The target is an aldehyde-activating protein from Alphaproteobacteria, with the sequence: MKLPLRGGCQCGAIRYEISKQPLTLYCCHCTTCQQQSSSAFGLSMLVERDGFRFTQGAPSAFSIPTDSKSNKLGLFCDKCGTRIANDTEGRPALSLKAGSLDDRARLRPVGHIWVKSAQDWMAFEDDTLIYEGPPDDSYYALMERWTAQELTDKPTS

The starting binder is an antibody Fv, with the sequence: VH: QVQLVQSGAEVKKPGASVKVSCKGSGYGFTNQYMHWVRQAPGQRLEWIGEIDPLDGSAKYNQKFKGRVTLTVDISASTAYMELSSLRSEDTAVYYCARKEFRKKISRDIWGQGTLVTVSS VL: DVVMTQSPLSLPVTPGEPASISCRSSQSLINPLGEDSLNWYLQKPGQSPQLLIYGDGYRVSGVPDRFSGSGSGTDFTLKISRVEAEDVGVYYCMQTNEYTRTFGQGTKVEIK

Modelled complex:
């Protein structure tokens, strides 16, 4: 993708910039992502923390229920409701909600996780990775497919 | 139901090559990577490498780099592992493994194993 | 390469009793999302290995809930709350935090 990537909430109160290539892009079909997105799935882009910054405003946060001891936060705009990211403090990467990017037209996820709870009408193409639950390979296949896709896709603008 | 089916046992002399095949069902063949693992008699499992069946790109455990080649034939839903310059310590059971996804369930599916014996 | 060390290497068990297998890595197995990158496999006699537990202790579909994984960072434990005769075999931990996956030595569980 052509850096920097920029995005923000619908109302413009929150803006951000991404200065490093995303690690991967995938759909999460867990029921939490369905509820929090009000959609069939959440569109998640893994980005490195040291390549992500807010350029305008600061998001509100809520606690995301997890079965881990880590404090996972859902970041959103409290004026317009736009979800920005899921973030665990102290970790080297965060999960951006890719629908908040300015340039959304060329987002092509490389995989689907938690498909055991996917909506029954979902169909999966032959060129996508599929996981029943969370990945069991530390996201390596998702990252490798993303890297390969970015190397073979030609920049258009 | 999905089953990985591997080629039969092989007996080789030192310095020869062996090519093991691993056939899947074809359903979802490009939805997951194929992995290769071996187990010498009485020894731990050892990861050999992986291949993405979508584009044929492979990565290897450095221990085997230069002697192992992983390939796929998408139209036959078959993966191959070729190991060259065989040594007696390469005597092992060789497994292919991947996930197979059906009806929202994925299974960790292994081949039955292929015994490769290297003896002079 | 990440070195994985299992303890014990042999574990005689009595059916109905709990069992515990330790796995230690030479470096932290925490991935960029803060999840542990450790899998547990069981190889029953004469069979291919099967994945039991992965990541932050997720059980594969169909694995009995008497199996649980715990630990973080460099120290991990597989527990069987009540051992059954069908649980015999060799248990392996494997790390996926580094690209080159590496297995522990194996722990042979058998009925005494």
């Amino acid at each position: 993708m052509k850096l920097p990537l920029r995005g923000g909430c619908q109302c413009g109160a929150i803006r951000y910039e991404i200065s490093k290539q995303p690690l991967t892009l995938y759909c999460c079909h867990c029921t939490t992502c369905q509820q929090q997105s009000s959609s069939a799935f959440g569109l998640s882009m893994l980005v490195e923390r040291d390549g992500f910054r807010f350029t305008q405003g600061a998001p509100s946060a809520f606690s995301i229920p997890t079965d881990s001891k880590s404090n996972k936060l859902g970041l959103f705009c409290d004026k317009c409701g736009t979800r920005i990211a899921n973030d665990t403090e102290g970790r080297p990467a965060l999960s951006l909600k890719a629908g908040s990017l300015d340039d959304r037209a060329r987002l092509r996820p490389v995989g689907h996780i938690w498909v055991k709870s996917a909506q029954d009408w979902m169909a999966f193409e032959d060129d996508t990775l599929i996981y029943e639950g969370p990945p069991d390979d530390s996201y390596y296949a998702l990252m490798e497919r993303w890297t390969a896709q970015e190397l073979t896709d030609k920049p258009t603008s | 139901q999905v089953q990985l089916v591997q080629s039969g046992a092989e007996v080789k002399k030192p310095g020869a090559s062996v090519k093991v095949s691993c056939k899947g069902s074809g359903y979802g063949f490009t939805n997951q990577y194929m992995h290769w693992v071996r187990q010498a008699p009485g020894q731990r499992l050892e990861w050999i490498g992986e291949i993405d069946p979508l584009d044929g790109s492979a990565k290897y455990n450095q221990k085997f780099k230069g002697r192992v080649t992983l390939t796929v034939d998408i139209s036959a839903s078959t993966a191959y592992m070729e190991l060259s310059s065989l040594r007696s310590e390469d005597t092992a059971v060789y497994y292919c493994a991947r996930k197979e996804f059906r009806k929202k369930i994925s299974r960790d599916i292994w081949g039955q194993g292929t015994l490769v014996t290297v003896s002079s | 390469d990440v070195v994985m060390t299992q303890s014990p290497l042999s574990l005689p068990v009595t059916p109905g009793e709990p069992a515990s297998i330790s796995c230690r890595s030479s470096q932290s197995l925490i991935n960029p999302l803060g999840e542990d990158s450790l899998n547990w496999y069981l190889q029953k006699p004469g069979q291919s290995p099967q994945l039991l537990i992965y990541g932050d202790g997720y059980r594969v579909s169909g694995v009995p809930d008497r199996f649980s994984g715990s630990g973080s960072g460099t120290d991990f434990t597989l527990k069987i709350s009540r051992v059954e005769a069908e649980d015999v075999g060799v248990y392996y931990c494997m790390q996926t935090n580094e690209y080159t996956r590496t297995f522990g030595q194996g722990t042979k569980v058998e009925i005494k």

Binder residues are marked HC (heavy chain) or LC (light chain) and numbered sequentially along each chain; unmarked residues belong to the target. All structures and outcomes described here are computed predictions, and none is an experimental measurement.

The site centres on a long, acidic loop from Phe124 to Tyr139, together with the following helix and the segment around Val115. The heavy chain meets the first half of the loop and the helix residues Glu144 and Arg145, while the light chain covers the stretch from Glu132 to Tyr140. Each candidate carries one mutation and is compared with the template, the best design up to that point.

Histidine in place of HC Ser106, in CDR-H3, is predicted to destabilize the complex severely. The serine hydrogen-bonds through its backbone to Glu132. The candidate cannot be placed reliably on the target, so contacts offer no explanation, and the starting design remains the template.

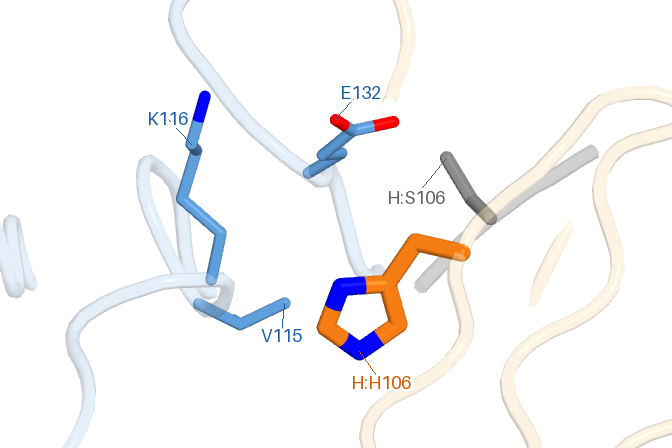
Histidine in place of HC Ser106 near Val115, Lys116 and Glu132, with the old side chain gray, the new one orange and target residues blue. Here and below, any dashes link polar atoms that lie close in one sampled model; the text goes by what most predictions agree on, which may be fewer bonds.

With threonine in place of HC Lys104, in the same loop, predicted binding diminishes. The lysine lies against Lys116 and Asp120, forms a salt bridge with the latter and hydrogen-bonds to the Ala118 backbone. Threonine, probably too short to reach, holds no lasting contact, and hydrogen bonds to Glu132 and Ser138 disappear elsewhere. The lysine stays.

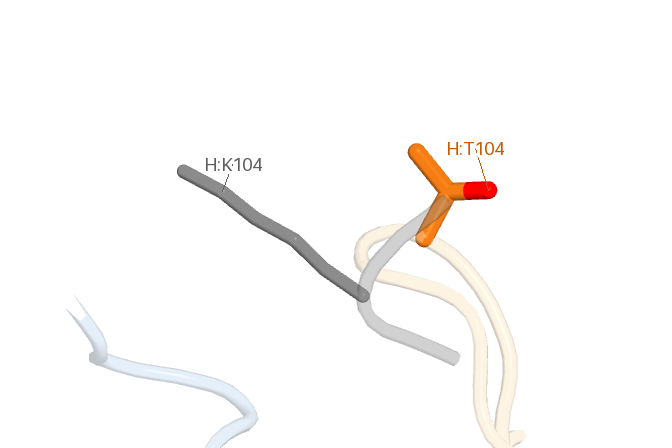
Threonine in place of HC Lys104, with the old binder laid onto the new pose and no target residue close enough to draw.

Tyrosine in place of HC Gln32, in CDR-H1, is predicted to diminish binding sharply. Glutamine hydrogen-bonds to the Ile130 backbone, a role that a bulky ring may be unable to fill. That reading is tentative, because the candidate yields no trustworthy model of the complex, and the mutation is dropped.

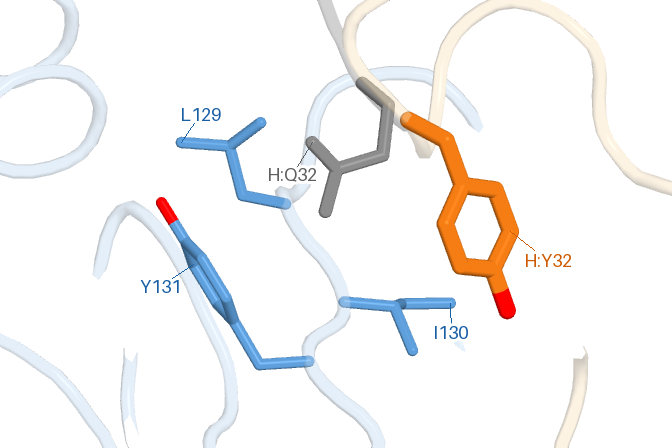
Tyrosine in place of HC Gln32, beside Leu129, Ile130 and Tyr131.

In CDR-L3, phenylalanine in place of LC Tyr99 is predicted to stabilize the complex, and this candidate becomes the template. The ring still rests against Tyr140, and the backbone now hydrogen-bonds to that residue. LC Pro32 also gains contact with Pro92, and LC Leu33 with Ala93 and Leu94, suggesting that removal of the hydroxyl lets the light chain settle more closely.

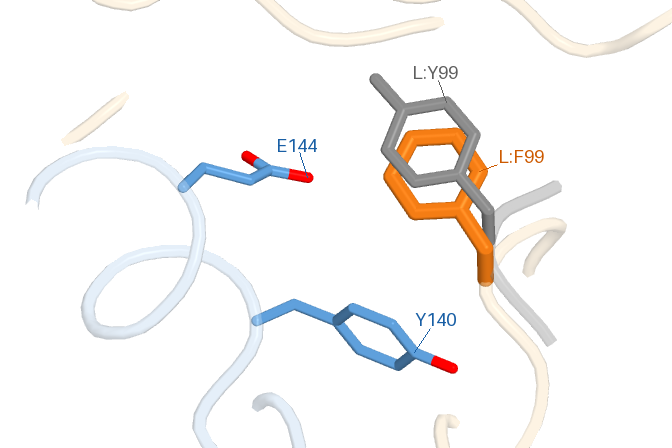
Phenylalanine in place of LC Tyr99, with Tyr140 and Glu144.

Phenylalanine in place of HC Ser106 is predicted to boost binding and is carried forward. Where serine touches only Glu132, the ring spreads over Val115, Ile130, Tyr131 and Glu132, and nearby HC Phe101 gains Phe124. Burying this largely nonpolar patch appears to outweigh the loss of the serine's backbone hydrogen bond and of one from LC Thr96 to Ser138. HC Lys104 meanwhile leaves Lys116 and Ala118 and bonds to the Asp120 backbone. Given the histidine result, hydrophobicity seems to matter more than a ring alone.

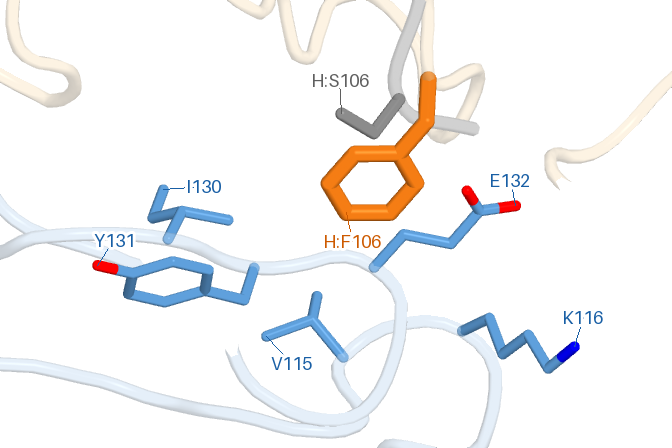
Phenylalanine in place of HC Ser106, among Val115, Lys116, Ile130, Tyr131 and Glu132.

Aspartate in place of HC Phe106 destabilizes the modelled complex, so phenylalanine is retained. Of the ring's partners only Glu132 remains, and HC Tyr33 loses its hydrogen bond to Glu144, among other shifts. The likely costs are an uncovered nonpolar patch and a negative charge beside a glutamate.

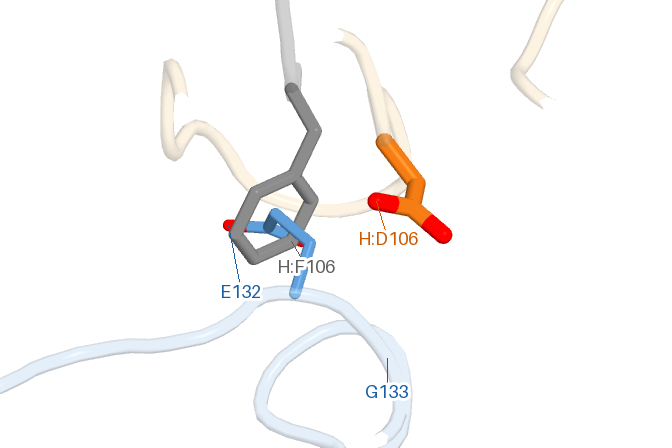
Aspartate in place of HC Phe106 near Glu132 and Gly133, with the old binder laid onto the new pose.

A candidate with isoleucine in place of HC Lys104 shows diminished predicted binding and is set aside. The hydrogen bond to the Asp120 backbone is lost, and isoleucine finds no stable partner; new contacts between LC Tyr54 and Glu132 do not compensate. Together with the threonine result, this suggests a need for lysine's reach and charged tip.

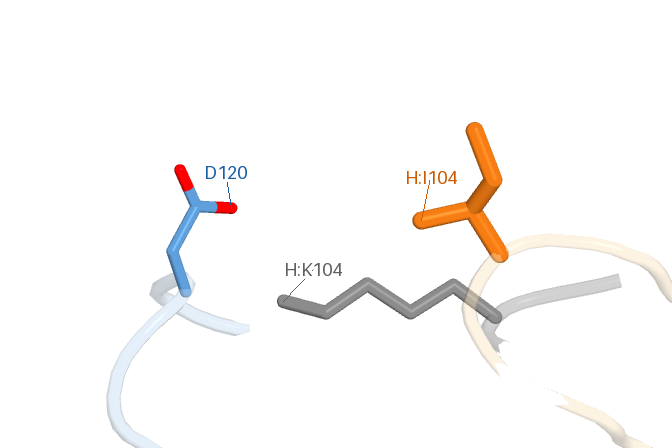
Isoleucine in place of HC Lys104, with Asp120.

Valine in place of LC Asn97, in CDR-L3, leaves predicted binding essentially unchanged and is not adopted. Both residues hydrogen-bond to Tyr140 through their backbone, which plausibly explains why the side chain matters little.

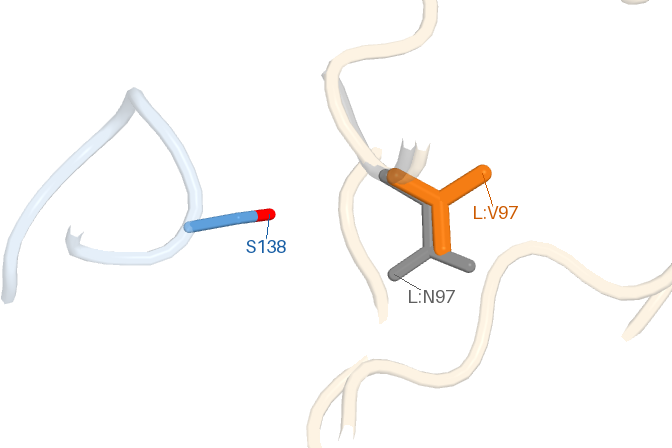
Valine in place of LC Asn97, near Ser138.

Arginine in place of HC Asn31, in CDR-H1, is predicted neither to stabilize nor to destabilize the complex appreciably. Asparagine hydrogen-bonds to the backbone of Glu125, Asp126, Thr128 and Ile130. Arginine instead bonds to the backbone of Phe124 and Glu125, lies along the loop and forms a salt bridge with Asp126, while HC Lys104 loses its bond to Asp120. The exchange appears even, and the template stands.

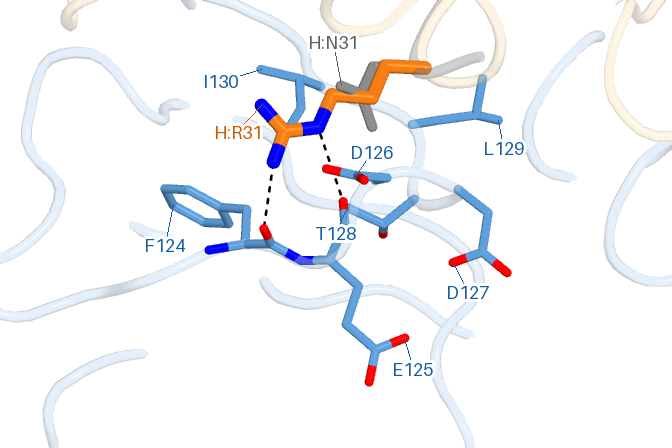
Arginine in place of HC Asn31, along the target loop from Phe124 to Ile130.

Glutamate in place of the adjacent HC Thr30 has little effect on predicted stability. The threonine's hydrogen bond to the Asp126 backbone goes, but the binder's main chain still bonds to Arg145. The lost bond therefore seems to contribute little, although threonine is kept.

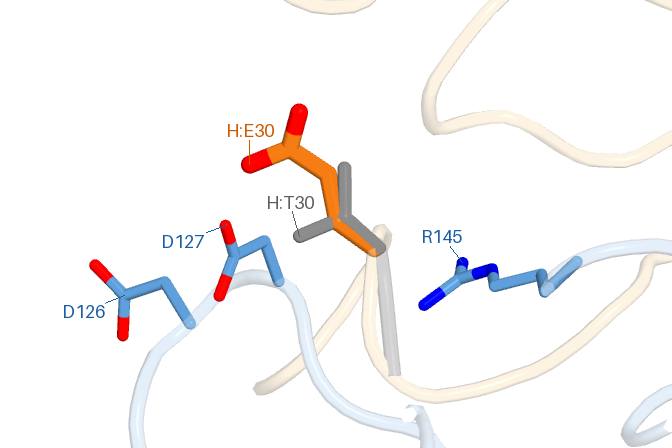
Glutamate in place of HC Thr30, with Asp126, Asp127 and Arg145.

Tyrosine in place of LC Thr96, in CDR-L3, is predicted to destabilize the complex and is discarded. Threonine touches only Asp137, whereas tyrosine spans Asp136 to Ser138 and adds a backbone hydrogen bond to Ser138. However, HC Tyr33 loses both its packing and its hydrogen bond with Glu144. The larger residue may shift the heavy chain off the helix, at a cost that parting HC Glu50 from the like-charged Glu144 does not repay.

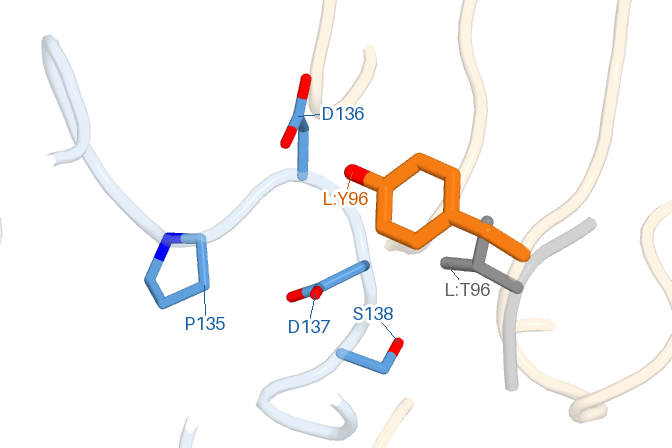
Tyrosine in place of LC Thr96, beside Pro135, Asp136, Asp137 and Ser138.

In CDR-L2, phenylalanine in place of LC Val60 is predicted to boost binding, giving a new template. Valine only grazes Glu132, while the ring lies against it, and the framework residue LC Tyr54 gains packing and a hydrogen bond with the same glutamate. The larger side chain probably fills spare space and helps hold Glu132 near this polar partner.

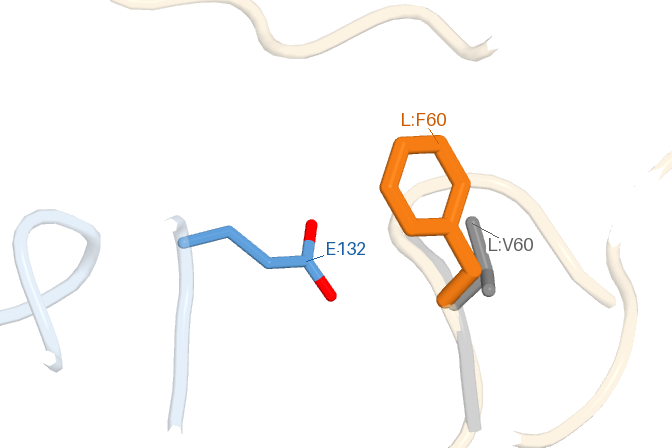
Phenylalanine in place of LC Val60, with Glu132.

With valine in place of LC Pro32, in CDR-L1, predicted binding holds steady. Valine preserves the contact with Pro92 and the main-chain hydrogen bond with Ala93, and adds packing against Ala93. Either small nonpolar residue seems to serve, and proline remains.

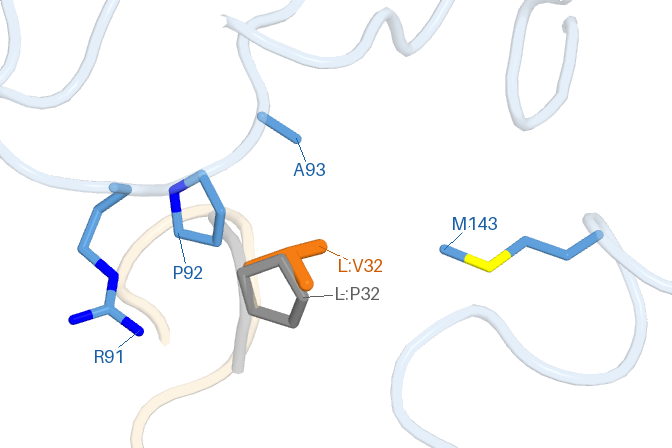
Valine in place of LC Pro32, near Arg91, Pro92, Ala93 and Met143.

Tyrosine in place of HC Asp52, in CDR-H2, leaves the modelled complex about as stable as before and is not taken up. The ring keeps contact with Arg145 but cannot form the aspartate's salt bridge. HC Asp55 pairs with Arg145 instead, which may offset both that loss and the loss of hydrogen bonds from HC Thr30 and HC Asn31.

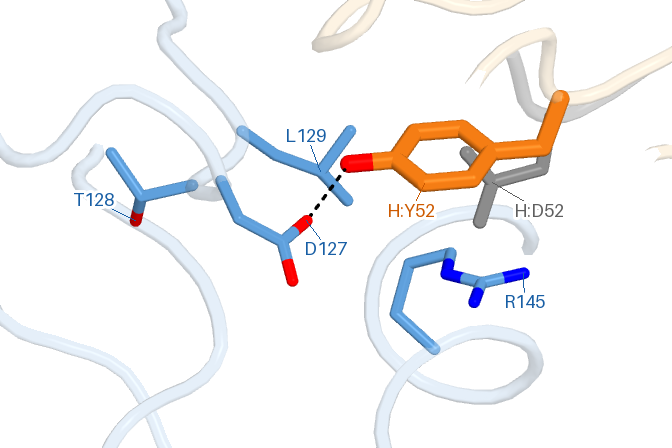
Tyrosine in place of HC Asp52, with Asp127, Thr128, Leu129 and Arg145.

Glutamine in place of LC Tyr58, in CDR-L2, is predicted to be roughly neutral, leaving the template as it is. Both side chains lie against Trp114 and Pro134, so an aromatic ring appears unnecessary here.

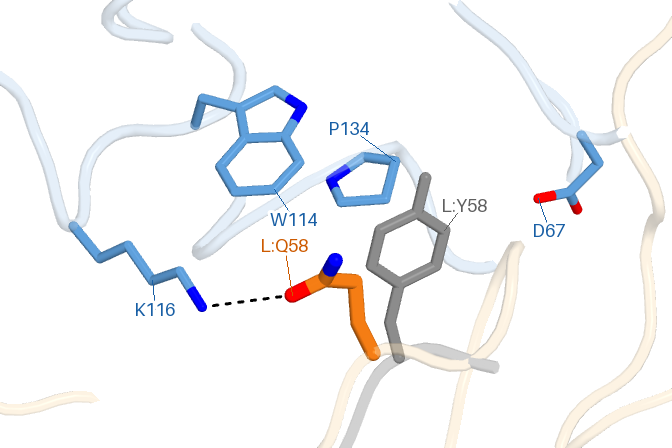
Glutamine in place of LC Tyr58, near Asp67, Trp114, Lys116 and Pro134.

The best design overall carries phenylalanine in place of each of HC Ser106, LC Val60 and LC Tyr99. It is predicted to bind far better than the start, and its interface is modelled with confidence. Its sequence is: VH: QVQLVQSGAEVKKPGASVKVSCKGSGYGFTNQYMHWVRQAPGQRLEWIGEIDPLDGSAKYNQKFKGRVTLTVDISASTAYMELSSLRSEDTAVYYCARKEFRKKIFRDIWGQGTLVTVSS VL: DVVMTQSPLSLPVTPGEPASISCRSSQSLINPLGEDSLNWYLQKPGQSPQLLIYGDGYRFSGVPDRFSGSGSGTDFTLKISRVEAEDVGVYYCMQTNEFTRTFGQGTKVEIK

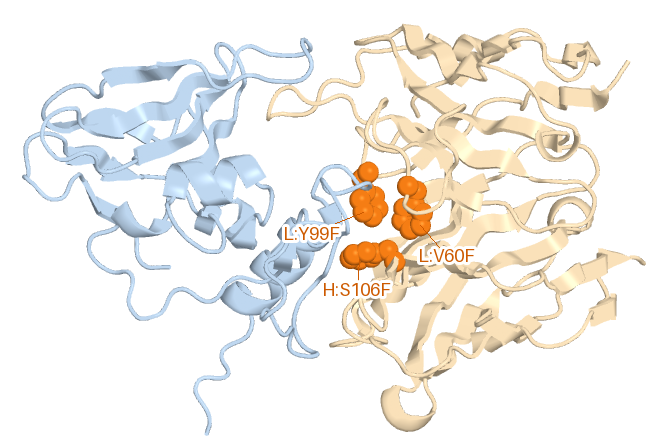
The whole final complex, with the target pale blue, the binder pale orange and side chains that differ from the start as orange spheres.

For this target, the predictions favor nonpolar packing added around a preserved polar network. Phenylalanine suits HC 106 over Val115 and Ile130, LC 60 against Glu132, and LC 99 against Tyr140. Glutamine at HC 32 and lysine at HC 104 supply hydrogen bonds to the target backbone, while a compact residue at LC 96 appears to keep HC Tyr33 engaged with Glu144. An acidic CDR-H2 partner for Arg145 is probably worth preserving. HC 30, 31 and 52 and LC 32, 58 and 97 each tolerate the one alternative examined. The predictions disfavor histidine or aspartate at HC 106, shorter uncharged residues at HC 104, and a bulky tyrosine at HC 32 or LC 96.